# Reshaping a nanobody against a blue copper domain, one mutant at a time

The target is a blue (type 1) copper domain-containing protein from *Paraburkholderia*, and the binder is a nanobody.

Target sequence: MSLTLVPSTIPAGPVEFTITNESRALKHEFMILPWSSASTALPYDQKAQQVNEARLGDLQGVEDLNPRETVTARLVLKPGRYIAFCNEPGHYRDAMRATLVVNAVK

Starting nanobody: QVQLQESGGGLVQAGGSLRLSCAASGSLSSLRYVDWDRQAPGKQRELVATILSDGTTFYADSVKGRFTISRDNAKNTVYLQMNSLKPEDTAVYYCNARPLGPGSLRPRYWGQGTQVTVSS

Modelled complex:
Amino acid sequence: MSLTLVPSTIPAGPVEFTITNESRALKHEFMILPWSSASTALPYDQKAQQVNEARLGDLQGVEDLNPRETVTARLVLKPGRYIAFCNEPGHYRDAMRATLVVNAVK
Amino acid sequence: QVQLQESGGGLVQAGGSLRLSCAASGSLSSLRYVDWDRQAPGKQRELVATILSDGTTFYADSVKGRFTISRDNAKNTVYLQMNSLKPEDTAVYYCNARPLGPGSLRPRYWGQGTQVTVSS
Repeated sequence: MSLTLVPSTIPAGPVEFTITNESRALKHEFMILPWSSASTALPYDQKAQQVNEARLGDLQGVEDLNPRETVTARLVLKPGRYIAFCNEPGHYRDAMRATLVVNAVK
Repeated sequence: QVQLQESGGGLVQAGGSLRLSCAASGSLSSLRYVDWDRQAPGKQRELVATILSDGTTFYADSVKGRFTISRDNAKNTVYLQMNSLKPEDTAVYYCNARPLGPGSLRPRYWGQGTQVTVSS
């Protein structure tokens, strides 16, 4: 189970994401927020088996991606590091996460 | 719920200027960004300019140096100053926005559009 960003380094500013749930059976999410350290785990609710979204300040996302669904979404990004993840129960810990690097534009 | 209303479109000769306004029914400080998009007949809608809640701006390459996006928080209005207009700038211009805070990545609020026509 994985979340893949192509490309994973982009310039700052508005960007259109094309987000595809390639699973035949599982619902997924695409959640994204600024996160300066990719090595630091997000706050996790062990009982719910999910990232504790209430502990996150600047979370944006596309929820309820059905099997084989493709959606497009606009992000407007400042320079920095971001983490993207799926927050369906268990999926964050099952490696459904990735880092996005956003570089300043000259 | 925020409503957006564009104004300021019209007919202008090439090389001229127009200023578009996007009036919001609520506080601009509640919006993550306000964008200007445009769509010419038979073409895909394209992003023109973005202003974030902190005043940071971004521009499409095709308008950089000619267009300026700005905001007036007291009037809850975002402006697009369009200078050195070209016939290629002819389009319906739309403002759109998303709220701050957790939520959907898709723009949630769209204006009705204002026509800009640039004659040679």

Every verdict on binding below comes from a computed estimate of the interface, and the structures are modelled too; nothing here has been measured.

## 1. F58W

The first mutant is made from the starting design, which serves as the first incumbent, the best design so far. It swaps one aromatic residue in CDR2 for a larger one, F58 for W. The predicted effect is negative, so F58 stays. Neither the old side chain nor the new one has a trustworthy placement against the target, so the contacts cannot say why.

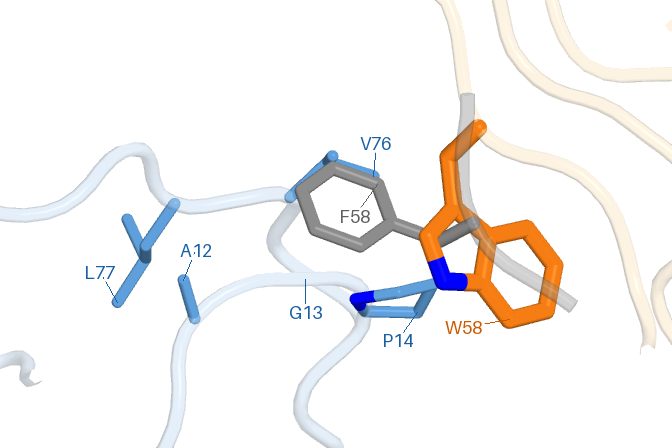
Close-up of F58W, with the old side chain in gray, the new one in orange, and target residues A12, G13, P14, V76 and L77 in blue. Here and below, any dashes link polar atoms that lie close in one sampled model; some don't hold up in repeat predictions, and the text doesn't count them.

## 2. S104V

This change sits in CDR3, where the small, polar S104 becomes the nonpolar V. Predicted affinity is essentially unchanged, and the incumbent keeps S104. Again the model places neither side chain reliably, so there is no contact to interpret. A neutral result from an uncertain pose says little about what this position needs.

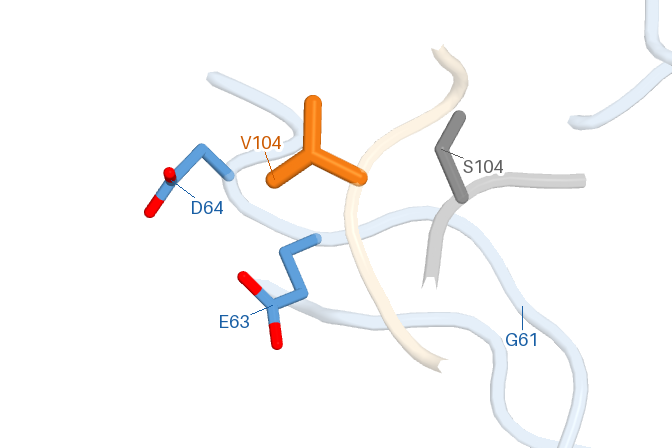
Close-up of S104V, with target residues G61, E63 and D64.

## 3. R98Q

Also in CDR3, R98 gives up its positive charge to become Q, which is polar but neutral. The modelled interface improves, and Q98 is carried forward. R98 had no dependable placement, while Q98 lightly touches the target's R74. Removing a positive charge near a positively charged residue may ease some repulsion, though so slight a contact is thin evidence.

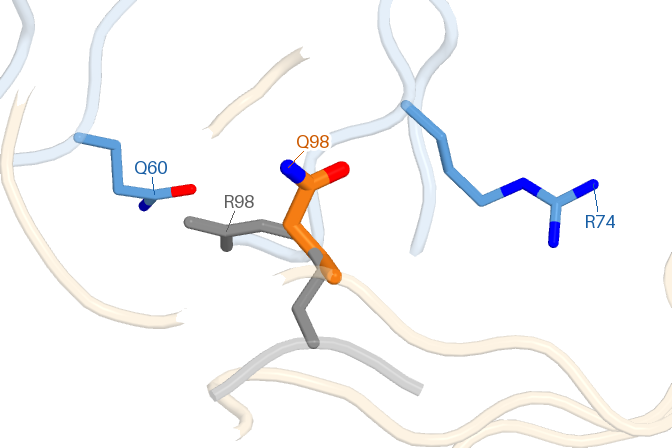
Close-up of R98Q, with target residues Q60 and R74.

## 4. R32M and Y33M

Two neighbors in CDR1 both become methionine. Together the changes are predicted to diminish binding, and the incumbent stays as it was. R32 had formed a salt bridge with the target's D58, an H-bond to the backbone of L59 and a contact with Q60; M32 keeps only the last. Y33 had H-bonded to Q60 and to the backbone of V76 while resting against L75 and V76; M33 lies against R74 instead. Elsewhere, the binder's D54 loses its salt bridge with K78. Methionine carries no charge, so it cannot replace R32's salt bridge, but the pair does not show which change costs more.

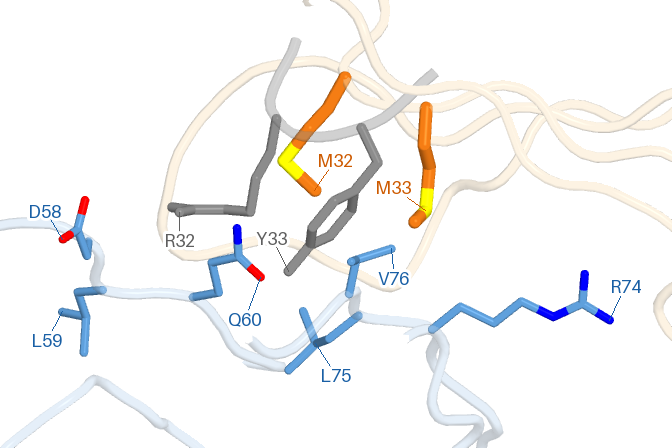
Close-up of Y33M and R32M, with target residues D58, L59, Q60, R74, L75 and V76.

## 5. G103R and S104D

These adjacent CDR3 changes introduce opposite charges: G103 becomes R and S104 becomes D. The predicted effect is positive, and both enter the incumbent. G103 had made only faint contact with the target. R103 forms salt bridges with E53 and E63, lies against M31 and L59, and shares a backbone-to-backbone H-bond with G61, a bond that position 104 had made before. D104, by contrast, ends up near E63, which is also negative. The binder's R32 loses its salt bridge with D58 as well. The likeliest source of the gain is R103's positive charge between two acidic residues, but the mutant does not separate the two changes.

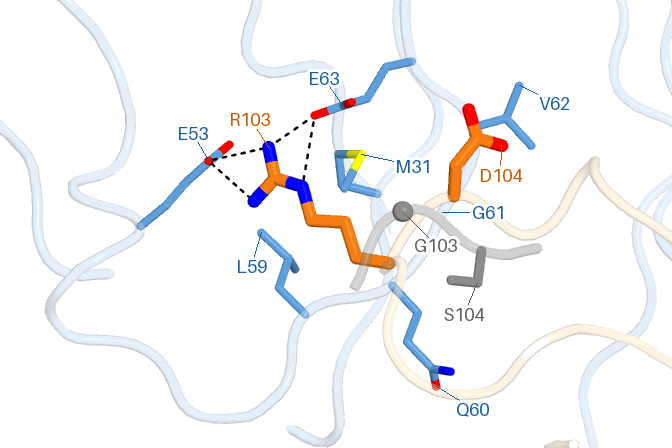
Close-up of G103R and S104D, the old binder laid onto the new pose, with target residues M31, E53, L59, Q60, G61, V62 and E63.

## 6. Q98R

Position 98 returns to the arginine of the starting design, this time beside R103 and D104. Predicted affinity rises, and R98 joins the incumbent. Q98 had H-bonded to the backbone of the target's R74; R98 H-bonds to Q60 instead. Around it, D54 regains its salt bridge with K78, L47 rests against R74, and R32 meets Q60. Arginine's greater length may suit this new arrangement, and the restored contacts nearby fit the gain. The same residue gave way to Q in an earlier background, so its value seems to depend on its surroundings.

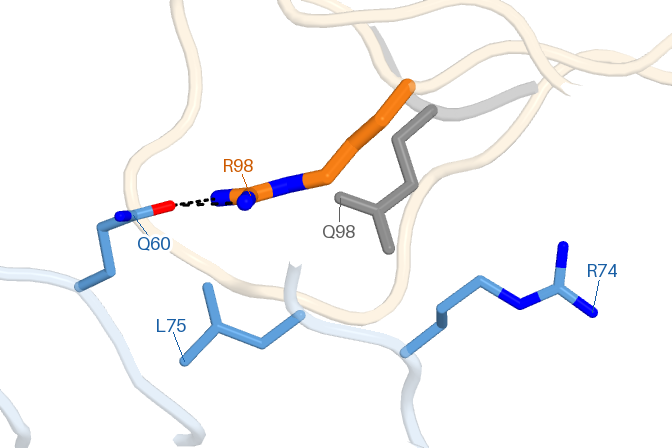
Close-up of Q98R, with target residues Q60, R74 and L75.

## 7. L105F

L105, in CDR3, is replaced by the bulkier, aromatic F. The modelled interface deteriorates sharply, and L105 stays. In the incumbent, this leucine nestles among the target's Q60, G61, V62, A73 and L75, and its backbone H-bonds with that of G61. F105 has no reliable placement. Since F is also nonpolar, its size or shape is the more likely problem.

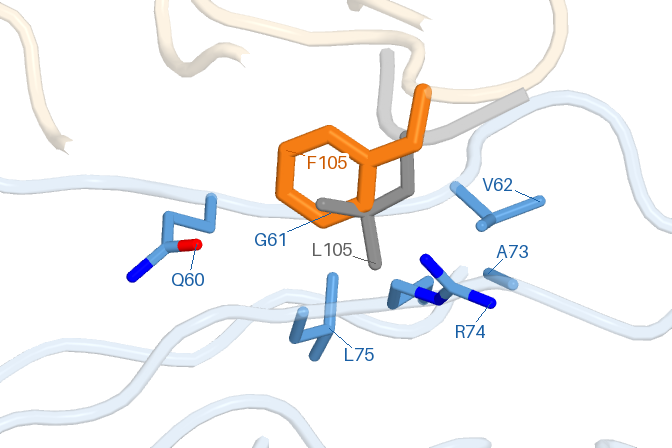
Close-up of L105F, with target residues Q60, G61, V62, A73, R74 and L75.

## 8. L105K

The same leucine now becomes a long, positively charged lysine. The change is predicted to be severely damaging, and the incumbent is kept. K105 leaves L105's surroundings, lying against E63 and forming a salt bridge with D64. R103 gains a salt bridge with E29 but loses its backbone H-bond with G61, and R98 lets go of Q60. New charge pairs apparently do not make up for the lost nonpolar contact.

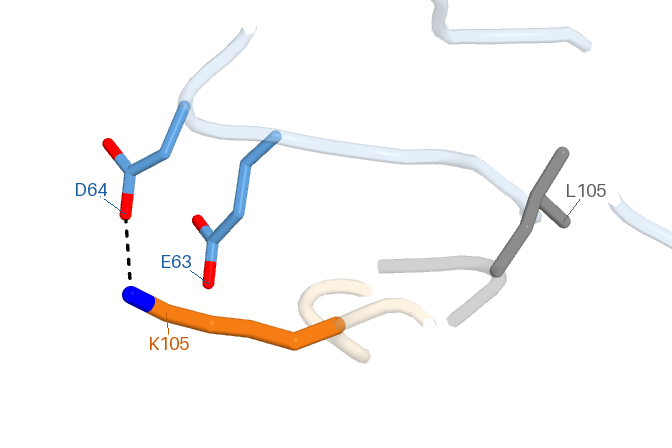
Close-up of L105K, the old binder laid onto the new pose, with target residues E63 and D64.

## 9. D35Y

In CDR1, the negatively charged D35 becomes Y, which is aromatic and neutral. Predicted affinity falls steeply, and D35 remains. The aspartate forms a salt bridge with the target's R74; Y35 merely lies against that residue. The binder's N96 picks up an H-bond to R74, but D54 loses its salt bridge with K78. The simplest inference is that a negative charge is worth more than an aromatic ring beside this arginine.

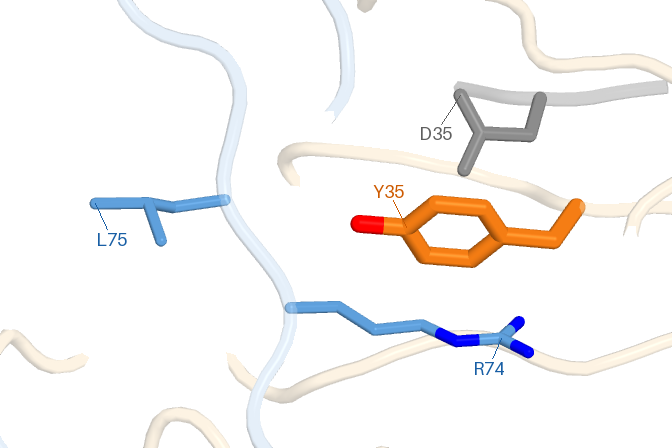
Close-up of D35Y, with target residues R74 and L75.

## 10. D54S and F58V

Both changes fall in CDR2: D54 becomes the smaller, uncharged S, and F58 becomes the smaller, nonaromatic V. The pair is predicted to be highly damaging, so neither is kept. D54 had formed a salt bridge with the target's K78, while F58 had rested against A12, G13, P14 and V76. Neither replacement is placed dependably. Serine cannot supply the lost charge and valine offers less surface, so either change could contribute; their shares are unknown.

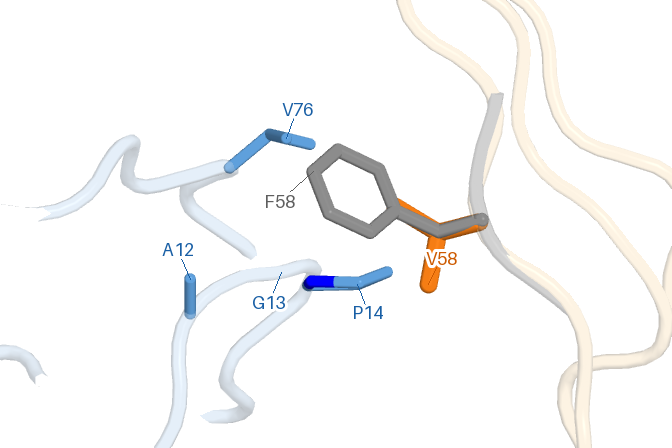
Close-up of F58V, the variant laid onto the earlier design's pose, with target residues A12, G13, P14 and V76.

## 11. R103F

R103, in CDR3, trades its positive charge for the aromatic ring of F. The predicted effect is strongly negative, and the incumbent keeps its arginine. R103 bridges to E53 and E63, touches M31 and L59, and H-bonds backbone to backbone with G61. F103 has no trusted position. Phenylalanine could in principle suit the nonpolar neighbors, but it cannot pair with the two acids, which probably matters more.

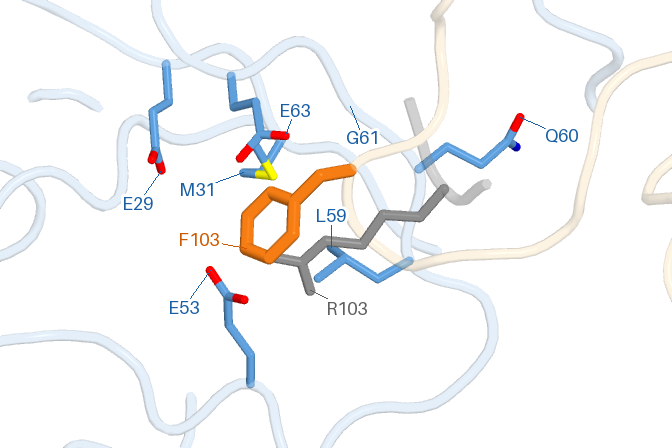
Close-up of R103F, with target residues E29, M31, E53, L59, Q60, G61 and E63.

## 12. D104E and R108Y

Two CDR3 changes arrive together: D104 is lengthened to E, and R108 becomes the neutral, aromatic Y. Binding is predicted to weaken greatly, and both original residues stay. D104 had lightly touched G61, V62 and E63; E104 H-bonds to the backbone of E63 yet still sets a negative charge near that acid. R108 had rested against R74 despite their matching charges, and Y108 finds no lasting contact. R98 also loses its H-bond to Q60. That loss fits the decline, but the contacts do not fully explain its size or divide the blame.

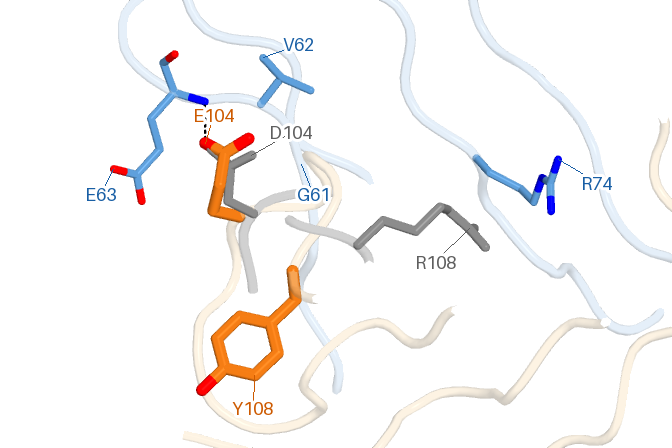
Close-up of D104E and R108Y, with target residues G61, V62, E63 and R74.

## 13. Y33T and F58W

Here Y33 in CDR1 shrinks to T, while F58 in CDR2 grows to W. The combination is predicted to be advantageous, and both changes are carried forward. Y33 had H-bonded to the backbone of R74 and rested against V76; T33 only grazes V76. F58 had met A12, G13, P14 and V76, whereas W58 lies against P14 alone. R32 also leaves Q60. The contacts shrink, so they do not explain the gain. F58W alone fared worse in the starting design, which leaves open whether T33, the new background or both make the difference.

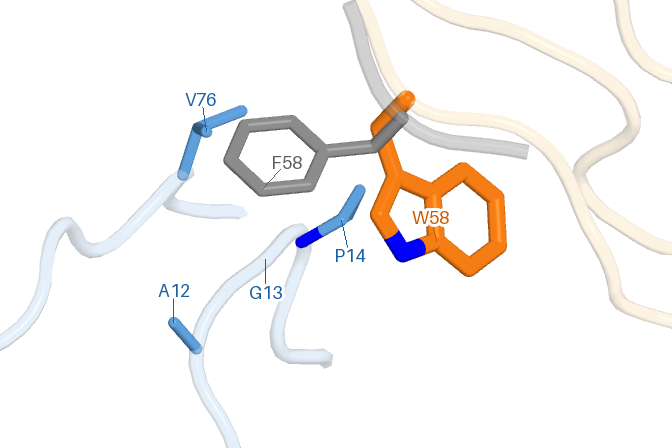
Close-up of F58W, with target residues A12, G13, P14 and V76.

## 14. L105S

L105 is exchanged for serine, which is smaller and polar. The modelled interface suffers a large loss, and the leucine is retained. Its contacts with Q60, G61, V62, A73 and L75, and its backbone H-bond with G61, have no dependable counterpart at S105. Serine probably offers too little nonpolar surface for this site.

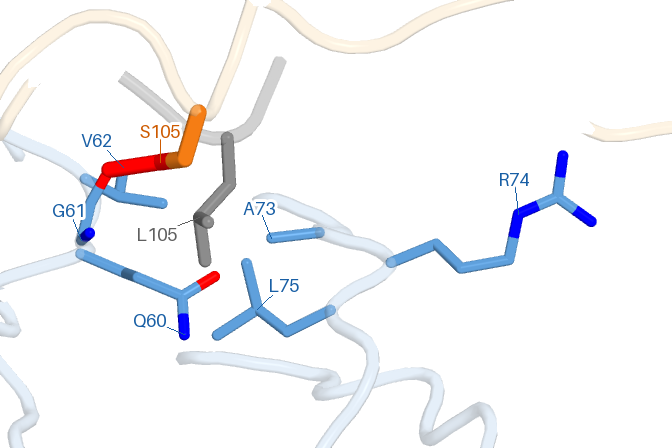
Close-up of L105S, with target residues Q60, G61, V62, A73, R74 and L75.

## 15. L105Y

The next replacement for L105 is tyrosine, large and aromatic with a polar hydroxyl. It is predicted to diminish binding severely, and the incumbent does not change. Y105 keeps the backbone H-bond with G61 but loses the side-chain contacts with Q60, G61, V62, A73 and L75. R103 gains a salt bridge with E29, without rescuing the prediction. The backbone bond alone is evidently not enough; the side chain seems to need leucine's more compact, nonpolar form.

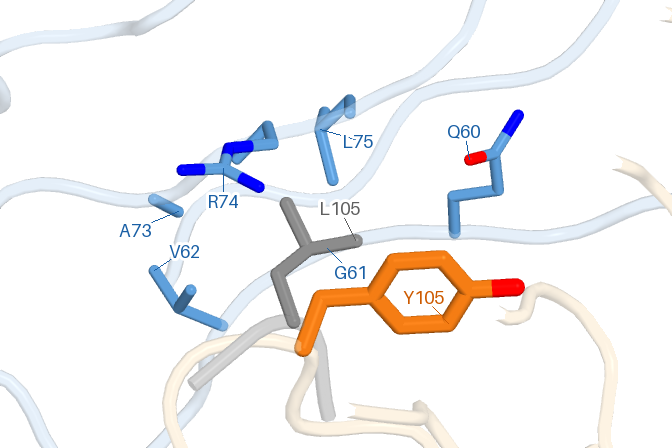
Close-up of L105Y, with target residues Q60, G61, V62, A73, R74 and L75.

## 16. W58Y and R108Q

W58 in CDR2 becomes Y, and R108 in CDR3 becomes the neutral Q. Together they send predicted affinity down by a wide margin, so W58 and R108 stay. Y58 actually touches more of the target, meeting G13, P14 and V76 where W58 met only P14. Q108 removes a positive charge near R74 and touches it lightly. Other contacts disappear, however: D54's salt bridge with K78, L47's contact with R74, and R98's H-bond to Q60. Those losses may outweigh the local gains, but neither change can be blamed alone.

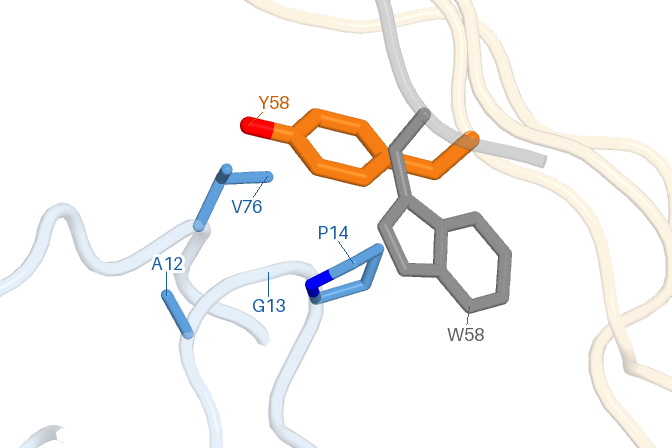
Close-up of W58Y, with target residues A12, G13, P14 and V76.

## 17. D104T and L105K

Neighboring CDR3 residues change together: D104 loses its charge as T, and L105 becomes K. The modelled interface deteriorates badly, and neither change is kept. D104 had only light contact with G61, V62 and E63, while L105 held its usual nonpolar site. Neither new residue is placed with confidence. L105K was already strongly unfavorable by itself, so it probably accounts for much of the loss; what D104T adds is unclear.

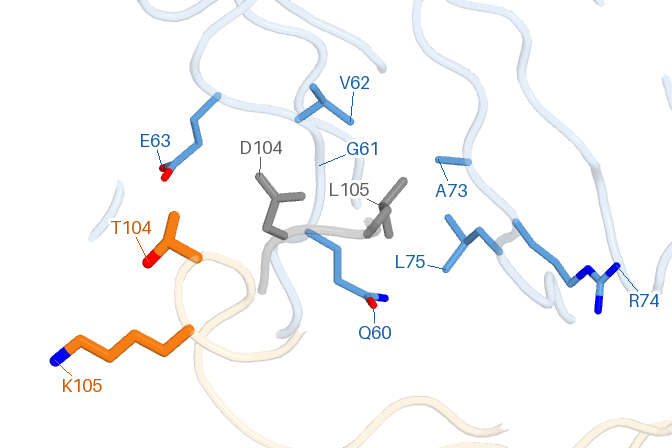
Close-up of L105K and D104T, the variant laid onto the earlier design's pose, with target residues Q60, G61, V62, E63, A73, R74 and L75.

## 18. R103D

This change reverses the charge at position 103, from positive R to negative D. It is predicted to be severely damaging, and R103 remains. The arginine's salt bridges with E53 and E63 are gone, and D103 has no reliable placement. An aspartate facing two glutamates would be expected to repel them.

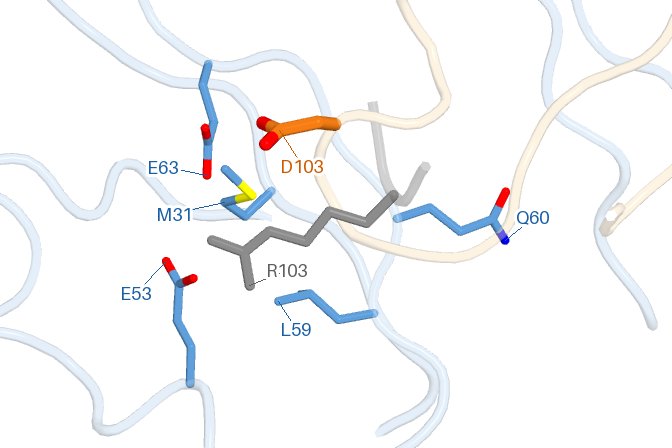
Close-up of R103D, with target residues M31, E53, L59, Q60 and E63.

## 19. R98K

R98 becomes lysine, keeping the positive charge on a different side chain. Predicted affinity falls, though less drastically than with the changes at 103 or 105, and the incumbent keeps R98. The arginine H-bonds to Q60; K98 makes no lasting contact, while R32 H-bonds to Q60 instead. Charge alone therefore seems insufficient at this position.

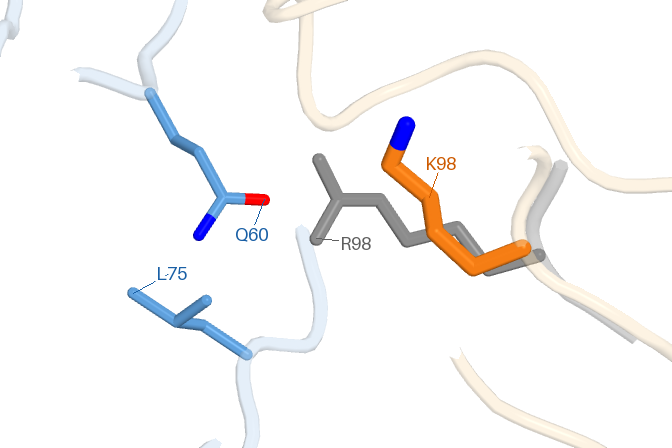
Close-up of R98K, with target residues Q60 and L75.

## The final design

The incumbent left standing is the overall best, and it is predicted to bind far better than the starting design. It differs by Y33T, F58W, G103R and S104D; position 98 has gone from R to Q and back.

Final nanobody: QVQLQESGGGLVQAGGSLRLSCAASGSLSSLRTVDWDRQAPGKQRELVATILSDGTTWYADSVKGRFTISRDNAKNTVYLQMNSLKPEDTAVYYCNARPLGPRDLRPRYWGQGTQVTVSS

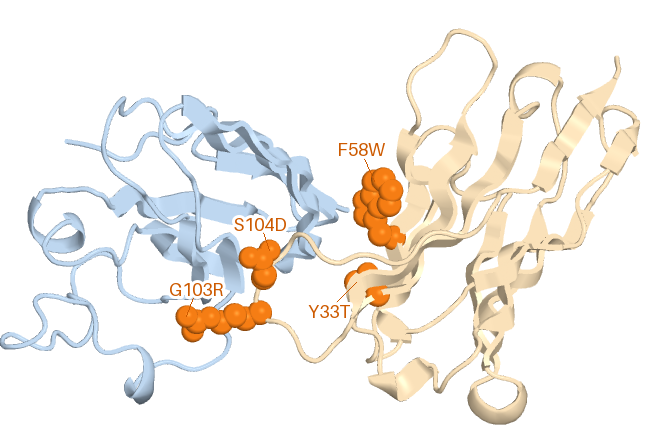
The whole final complex, with the target pale blue, the binder pale orange, and the side chains that differ from the start shown as orange spheres.

## What this target wants from a binder

The predictions favor a CDR3 that combines a nonpolar anchor with a well-placed positive charge. L105 is the clearest anchor: it sits among Q60, G61, V62, A73 and L75, and F, K, S and Y are all strongly unfavorable there. A compact, nonpolar leucine is favored; bulky aromatic, charged or small polar replacements are best avoided.

Position 103 favors arginine, which can pair with E53 and E63 while lying against M31 and L59. Neither an aromatic nor a negative residue does its job. Position 98 is more conditional: Q helps early on, but once R103 and D104 are present, R is preferred to both Q and K, with an H-bond to Q60.

The target's own positive residues call for negative partners. D35 pairs with R74, and replacing it with Y is strongly unfavorable. D37 also pairs with R74 but is never varied. D54 pairs with K78, and keeping it looks sensible, although its only replacement comes alongside another change.

The remaining lessons are looser. W58, against P14, is favored together with T33, but not by itself in the starting design. D104 arrives with R103 and sits near the acidic E63, so its own value is unresolved. R108 lies near the like-charged R74, yet both mutants that replace it do much worse, each with a second change aboard. The predictions therefore favor leaving it alone until it is tested singly.